# Reading an antibody interface on a Caulobacter DUF736 protein

The surface covered by this antibody Fv was a patch of strands and adjoining loops on a DUF736 domain-containing protein from Caulobacter. It mixed charged and polar side chains with hydrophobic ones.

Target sequence: MTTIGAFTQDGEAYVGQLSTLSQEASLRLVPAQKSGERQPDYRLLKMLGEGAGYLDCGAGWKVDDDSSGALVNVKIDDPAWAAPIHARLMRGEDHVLPLVWIRRADPPASPPTSG

Starting Fv: VH: EVQLQQSGAELVKPGASVKLSCTASGFIFKIHAMHWVKQRPEQGLEWIGRILALNNDIKYDPKFQGKATITADTSSNTAYLQLSSLTSEDTAVYYCARDFTSGYWGQGTTLTVSS VL: DIVLTQSQKFMSTSVGDRVSVTCKASQNVGSRLAWYQQKPGQSPKALIYSASNRHSGVPDRFTGSGSGTDFTLTISNVQSEDLAEYFCQQYYSTPYTFGGGTKLEIK

The structures and binding effects here were all computed, so experiments might tell a different story. Antibody residues carry H: for the heavy chain or L: for the light chain, numbered sequentially along each, and target residues have no prefix. Each mutant was compared with the parent, meaning the best design up to that point.

## Mutant 1: CDR-H2 and CDR-H3

With H:Leu54→Ser and H:Thr101→Arg, predicted affinity decreased sharply. The leucine had rested against Val30, Arg43 and Tyr54, while the threonine had hydrogen-bonded to Asp10 and the Gly11 backbone. No reliable pose emerged, but serine offers little hydrophobic surface and arginine may have been too long, so either could have hurt.

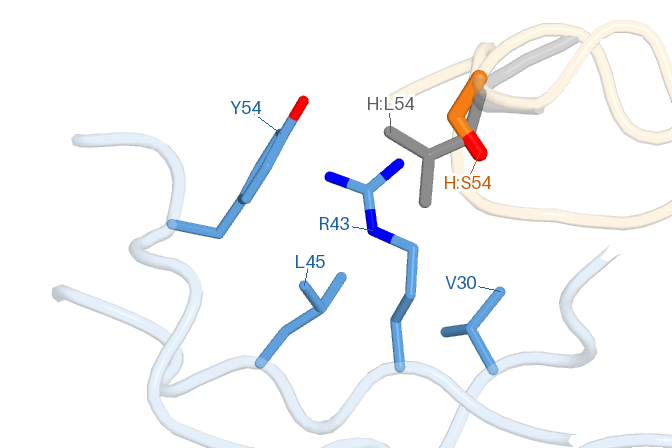
H:Leu54→Ser overlaid on the parent's pose near Val30, Arg43 and Tyr54, with the old side chain gray, the new one orange and target residues blue. These views use one predicted model apiece and draw its polar contacts as dashes; the discussion ignores those that don't recur across predictions.

## Mutant 2: CDR-H1 and CDR-H2

Pairing H:Ile28→Leu with H:Arg50→Thr made a far poorer predicted binder, whose position on the target was uncertain. The isoleucine had lain against Gly53 and Tyr54, and the arginine had formed a salt bridge with Glu12. A short, neutral threonine cannot replace that charge pair, which may explain part of the drop.

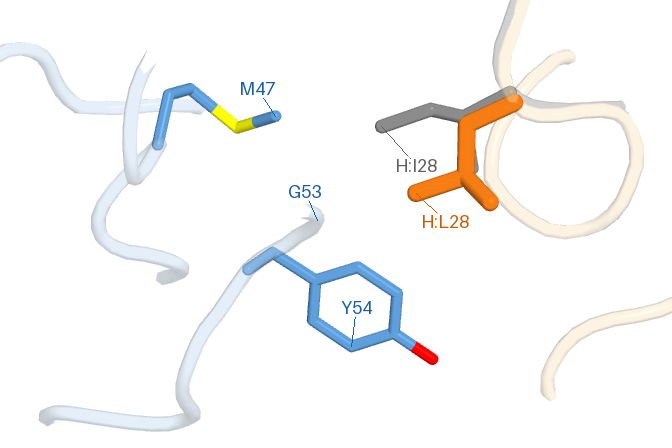
H:Ile28→Leu overlaid on the parent's pose beside Met47, Gly53 and Tyr54.

## Mutant 3: CDR-H2 and CDR-L2

H:Leu52→Tyr with L:Ser52→Pro left predicted affinity essentially unchanged. Tyrosine covered Val30 and Pro31 as leucine had, and proline touched His95 where serine had made a hydrogen bond. Elsewhere, H:Asn55 met Ala32 and H:Lys59 formed a salt bridge with Glu12. Gains and losses may have cancelled, and the parent stayed.

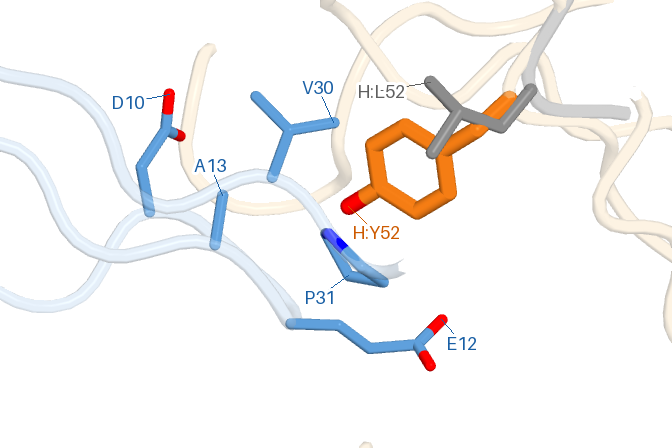
H:Leu52→Tyr with target residues including Glu12, Val30 and Pro31.

## Mutant 4: CDR-H1

The neighboring swaps H:Lys30→Tyr and H:Ile31→Met caused a large decrease in predicted affinity. Lysine had lain along Tyr54 and hydrogen-bonded to it, while isoleucine had touched Leu45, Met47 and Tyr54. The new shapes may have fitted this patch badly, though no trustworthy pose was available to show it.

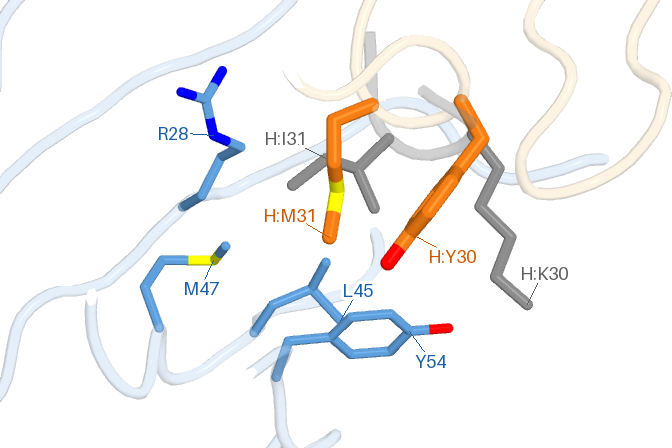
H:Lys30→Tyr and H:Ile31→Met with Arg28, Leu45, Met47 and Tyr54.

## Mutant 5: CDR-H3

On its own, H:Asp99→Asn gave a much poorer predicted binder. Aspartate had formed a salt bridge with Arg28 while sitting close to the like charge of Asp10. Neutral asparagine hydrogen-bonded to Asp10 instead, and H:Lys59 paired with Glu12, but the bridge to Arg28 was gone. That bridge was apparently worth more than relief from the repulsion.

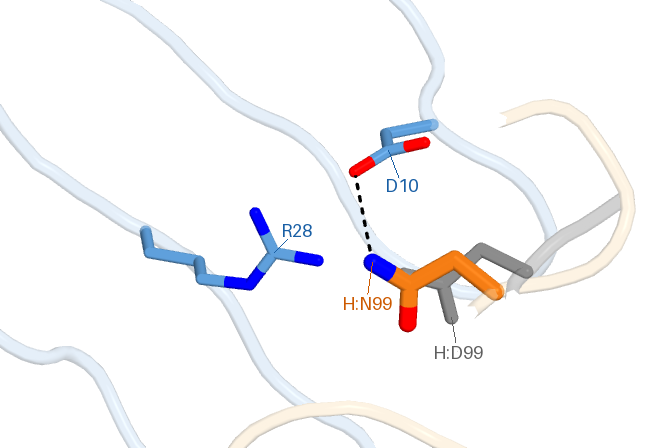
H:Asp99→Asn with Asp10 and Arg28.

## Mutant 6: CDR-H1

Predicted affinity decreased steeply with H:Lys30→Ile, and the complex could not be modelled with confidence. Lysine had offered Tyr54 both a flexible hydrocarbon stem and a hydrogen-bonding tip. Isoleucine is shorter and wholly nonpolar, suggesting that hydrophobic contact alone was insufficient here.

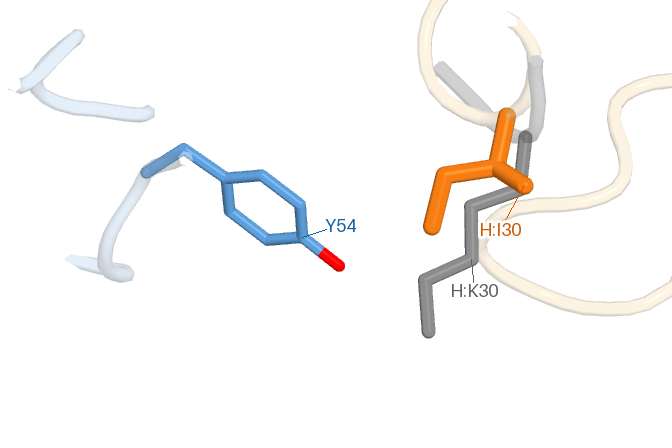
H:Lys30→Ile beside Tyr54.

## Mutant 7: CDR-L2 and CDR-L3

Combining L:Ser50→Asp and L:Tyr96→Thr produced a far poorer predicted binder with no dependable pose. The serine had touched His95 and bonded to it through the backbone, and the tyrosine had leaned on Glu12 and hydrogen-bonded to it. Threonine was probably too short to reach Glu12, although the added negative charge may also have mattered.

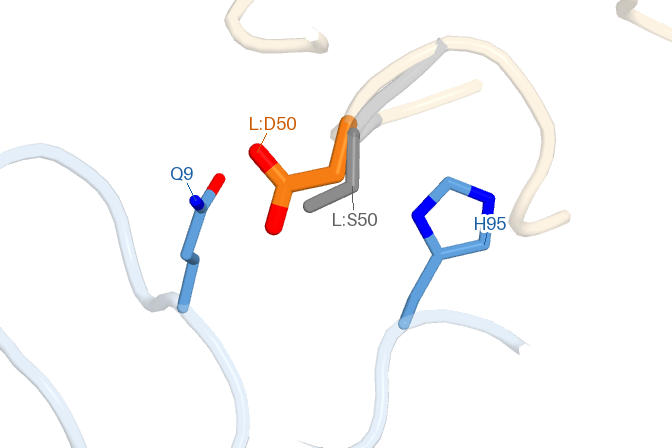
L:Ser50→Asp overlaid on the parent's pose near Gln9 and His95.

## Mutant 8: CDR-L2

L:Asn53→Gly increased predicted affinity. Asparagine had rested on His95, which glycine only grazed. In exchange, the framework residue L:Tyr49 settled against His95 and L:Tyr91 gained a hydrogen bond to Gln9. Removing a side chain seemed to let the light chain seat better, and this mutant became the parent.

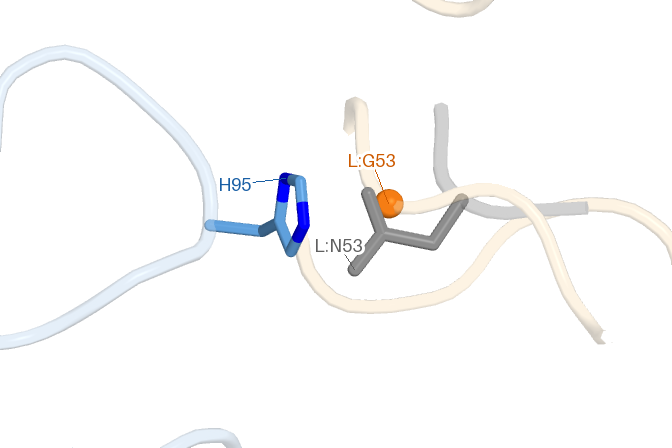
L:Asn53→Gly beside His95.

## Mutant 9: CDR-H1 and CDR-H2

With H:Ile31→Trp and H:Leu54→Met, predicted affinity decreased heavily. In the parent, the isoleucine had fitted against Leu45, Met47 and Tyr54, and the leucine against Arg43. The mutant's placement was unreliable, but the bulky tryptophan may have crowded its site, and methionine's share of the loss was unknown.

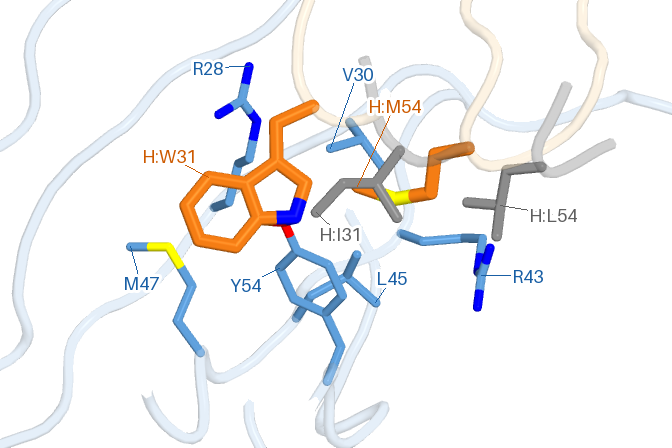
H:Ile31→Trp and H:Leu54→Met with target residues including Arg43, Leu45, Met47 and Tyr54.

## Mutant 10: CDR-L1

L:Arg32→Trp was neither a better nor a poorer predicted binder, so the parent was kept. Tryptophan preserved the contact with Gln9 but gave up arginine's hydrogen bonds to Tyr14 and the Gly11 backbone. The bond from L:Tyr91 to Gln9 also disappeared. A broad ring against Gln9 may have compensated for these polar losses.

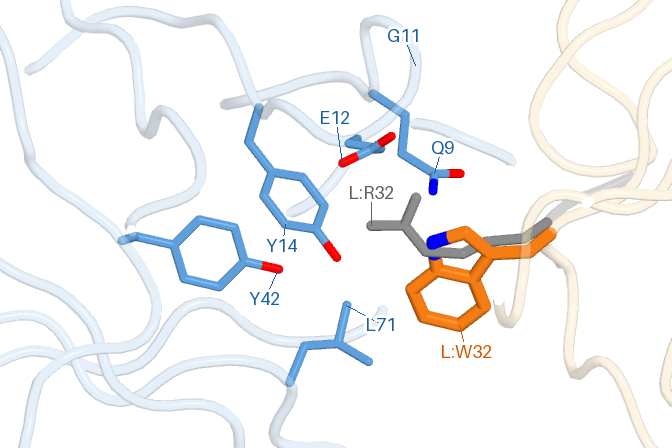
L:Arg32→Trp with target residues including Gln9, Gly11 and Tyr14.

## Mutant 11: CDR-H1 and CDR-L2

Together, H:Ile31→Arg and L:Ser52→Gly made a much poorer predicted binder that found no convincing pose. The serine had only brushed Asp94 and His95, so suspicion fell mainly on arginine. It would have brought a long, positive side chain to the hydrophobic Leu45 and Met47, close to the positive Arg28.

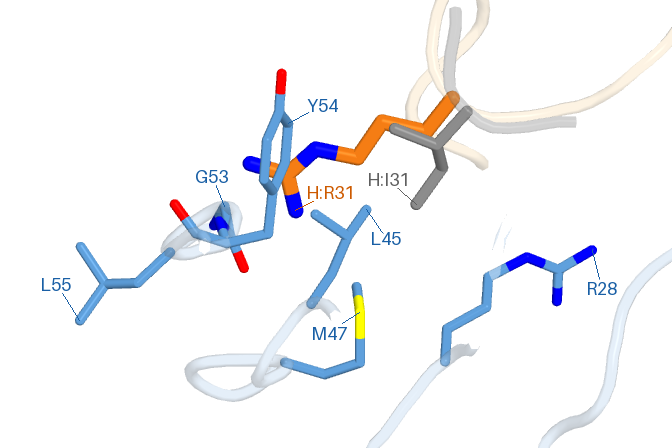
H:Ile31→Arg overlaid on the parent's pose near Arg28, Leu45, Met47 and Tyr54.

## Mutant 12: CDR-H2 and CDR-L3

A large decrease in predicted affinity followed H:Arg50→Ile and L:Tyr91→Trp. Isoleucine could not keep the salt bridge to Glu12, and tryptophan lacked the hydroxyl of a tyrosine that had bonded to Gln9 and lain over Gly11. The pose was uncertain, and either change could have been responsible.

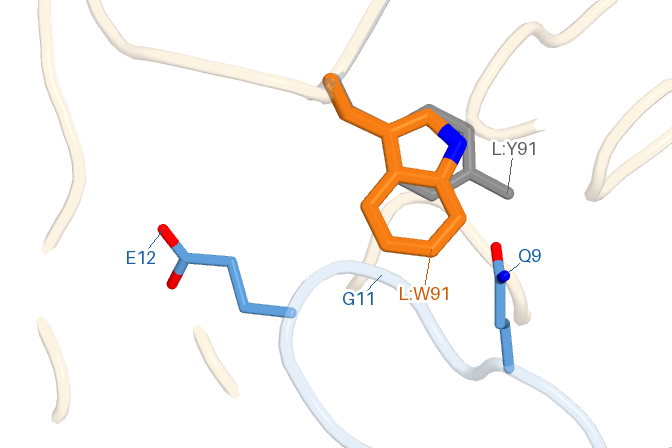
L:Tyr91→Trp overlaid on the parent's pose near Gln9, Gly11 and Glu12.

## Mutant 13: CDR-L2

L:Gly53→Thr decreased predicted affinity. Threonine made the contact with His95 that glycine had scarcely offered, and L:Ser50 and L:Ser52 regained hydrogen bonds to that residue. However, L:Tyr49 left His95 and L:Tyr91 lost its bond to Gln9. Like the original asparagine, threonine appeared to obstruct a more favorable arrangement.

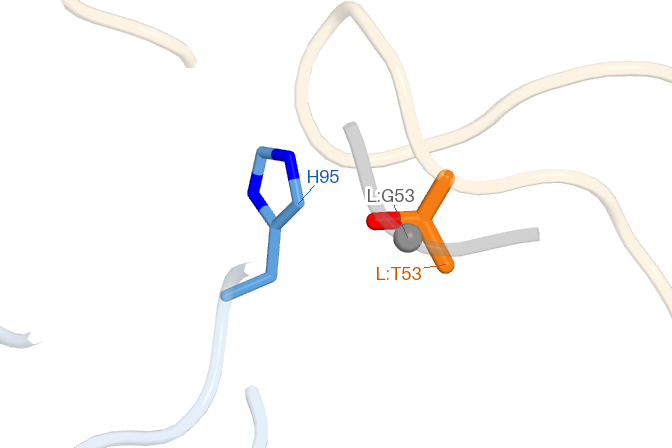
L:Gly53→Thr beside His95.

## Mutant 14: CDR-H1 and CDR-H2

The conservative pair H:Ile28→Leu and H:Asp57→Asn gave a poorer predicted binder. Leucine still touched Gly53 but lost Tyr54, which H:Leu54 now contacted. Asparagine traded aspartate's contact with Gln33 for a hydrogen bond to the Ala32 backbone. These mixed changes did not clearly account for the decrease.

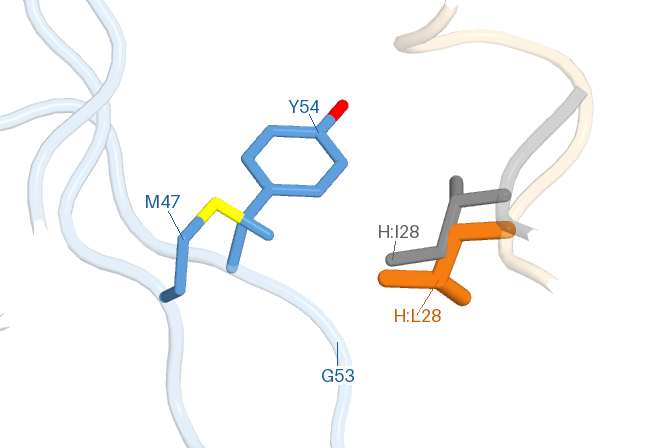
H:Ile28→Leu with Met47, Gly53 and Tyr54.

## Mutant 15: CDR-H1 and CDR-L1

Predicted affinity decreased with H:His32→Glu and L:Arg32→Ser. Glutamate turned histidine's hydrogen bond with Arg28 into a salt bridge, but placed another negative charge near Asp10. Serine bonded to Gln9 while giving up Gly11 and Tyr14. The H:Ile31 backbone also lost its bond to Arg28, as did L:Ser50 and L:Tyr91 to Gln9. Together, these costs probably outweighed the new bridge.

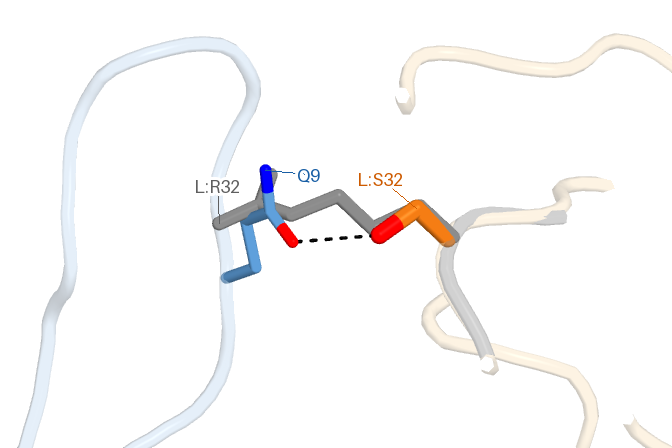
L:Arg32→Ser beside Gln9, with the parent overlaid on the mutant's pose.

## Mutant 16: CDR-H1 and CDR-H3

H:Ile31→Val with H:Phe100→Ile yielded a better predicted binder, which became the parent. Valine kept the backbone hydrogen bond to Arg28 and the contacts with Leu45 and Tyr54, letting go of Met47. Neither side chain at H:100 touched the target consistently. The contacts did not explain the gain, which could have come from either swap.

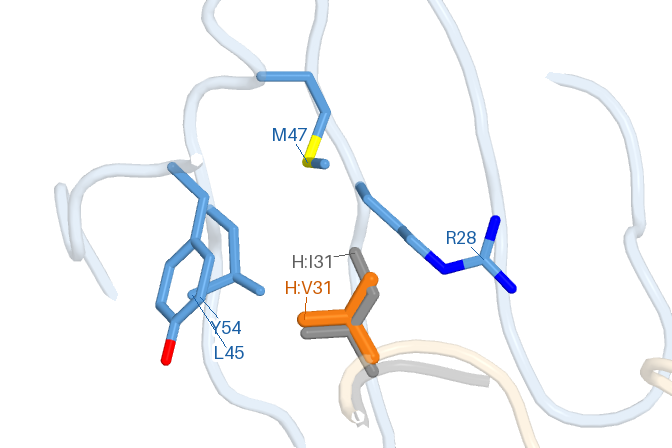
H:Ile31→Val with Arg28, Leu45, Met47 and Tyr54.

## Mutant 17: CDR-L1 and CDR-L3

After L:Arg32→Ala and L:Tyr91→Gln, predicted affinity decreased substantially. Both original side chains had pressed against Gln9, with arginine bonding to Gly11 and Tyr14 and tyrosine to Gln9 itself. Their smaller replacements hardly reached the target, probably leaving this stretch poorly covered.

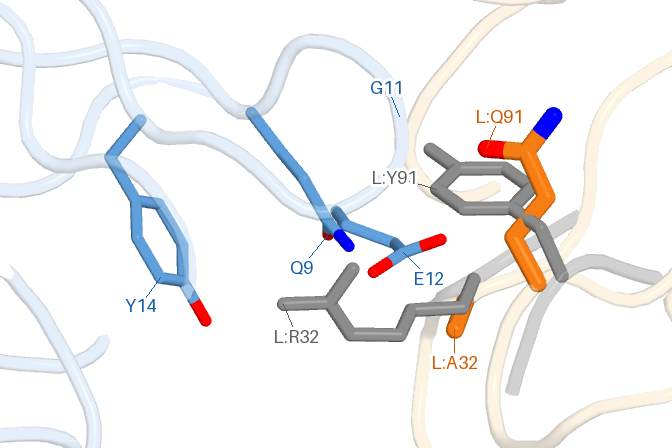
L:Arg32→Ala and L:Tyr91→Gln with Gln9, Gly11, Glu12 and Tyr14.

## The resulting design

Mutant 16 was the best overall, carrying L:Asn53→Gly, H:Ile31→Val and H:Phe100→Ile. It was a far better predicted binder than the starting Fv, although its modelled interface was only moderately confident.

Final Fv: VH: EVQLQQSGAELVKPGASVKLSCTASGFIFKVHAMHWVKQRPEQGLEWIGRILALNNDIKYDPKFQGKATITADTSSNTAYLQLSSLTSEDTAVYYCARDITSGYWGQGTTLTVSS VL: DIVLTQSQKFMSTSVGDRVSVTCKASQNVGSRLAWYQQKPGQSPKALIYSASGRHSGVPDRFTGSGSGTDFTLTISNVQSEDLAEYFCQQYYSTPYTFGGGTKLEIK

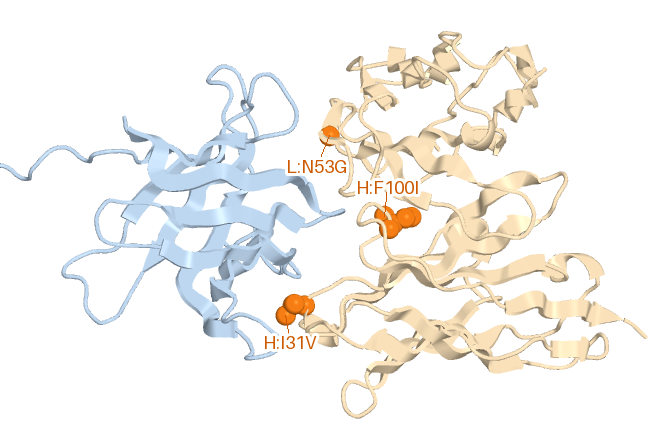
The final complex, with the target pale blue, the binder pale orange and the side chains that differ from the start as orange spheres.

## What this target wanted

The clearest evidence came from single swaps. The predictions favored a negative charge at H:99 facing Arg28, even with Asp10 nearby, and lysine's long stem and polar tip at H:30 against Tyr54. At L:53 they favored glycine, which apparently left room for L:Tyr49 to meet His95.

Paired swaps gave more tentative guidance. The better predicted binders kept a compact, branched hydrophobic residue at H:31 against Leu45 and Tyr54, with H:Ile28 and H:Leu54 covering the surface nearby. Glu12 was served by the positive H:Arg50 and by L:Tyr96. Around Gln9, the predictions favored large side chains: tyrosine at L:91, and arginine or tryptophan at L:32.

The changes to avoid, by these predictions, were neutralizing H:Asp99, putting isoleucine at H:30 and restoring a side chain at L:53. Long or bulky residues at H:31, loss of the charge at H:50 and small residues at L:32 also looked unfavorable, though each was tested only alongside another swap.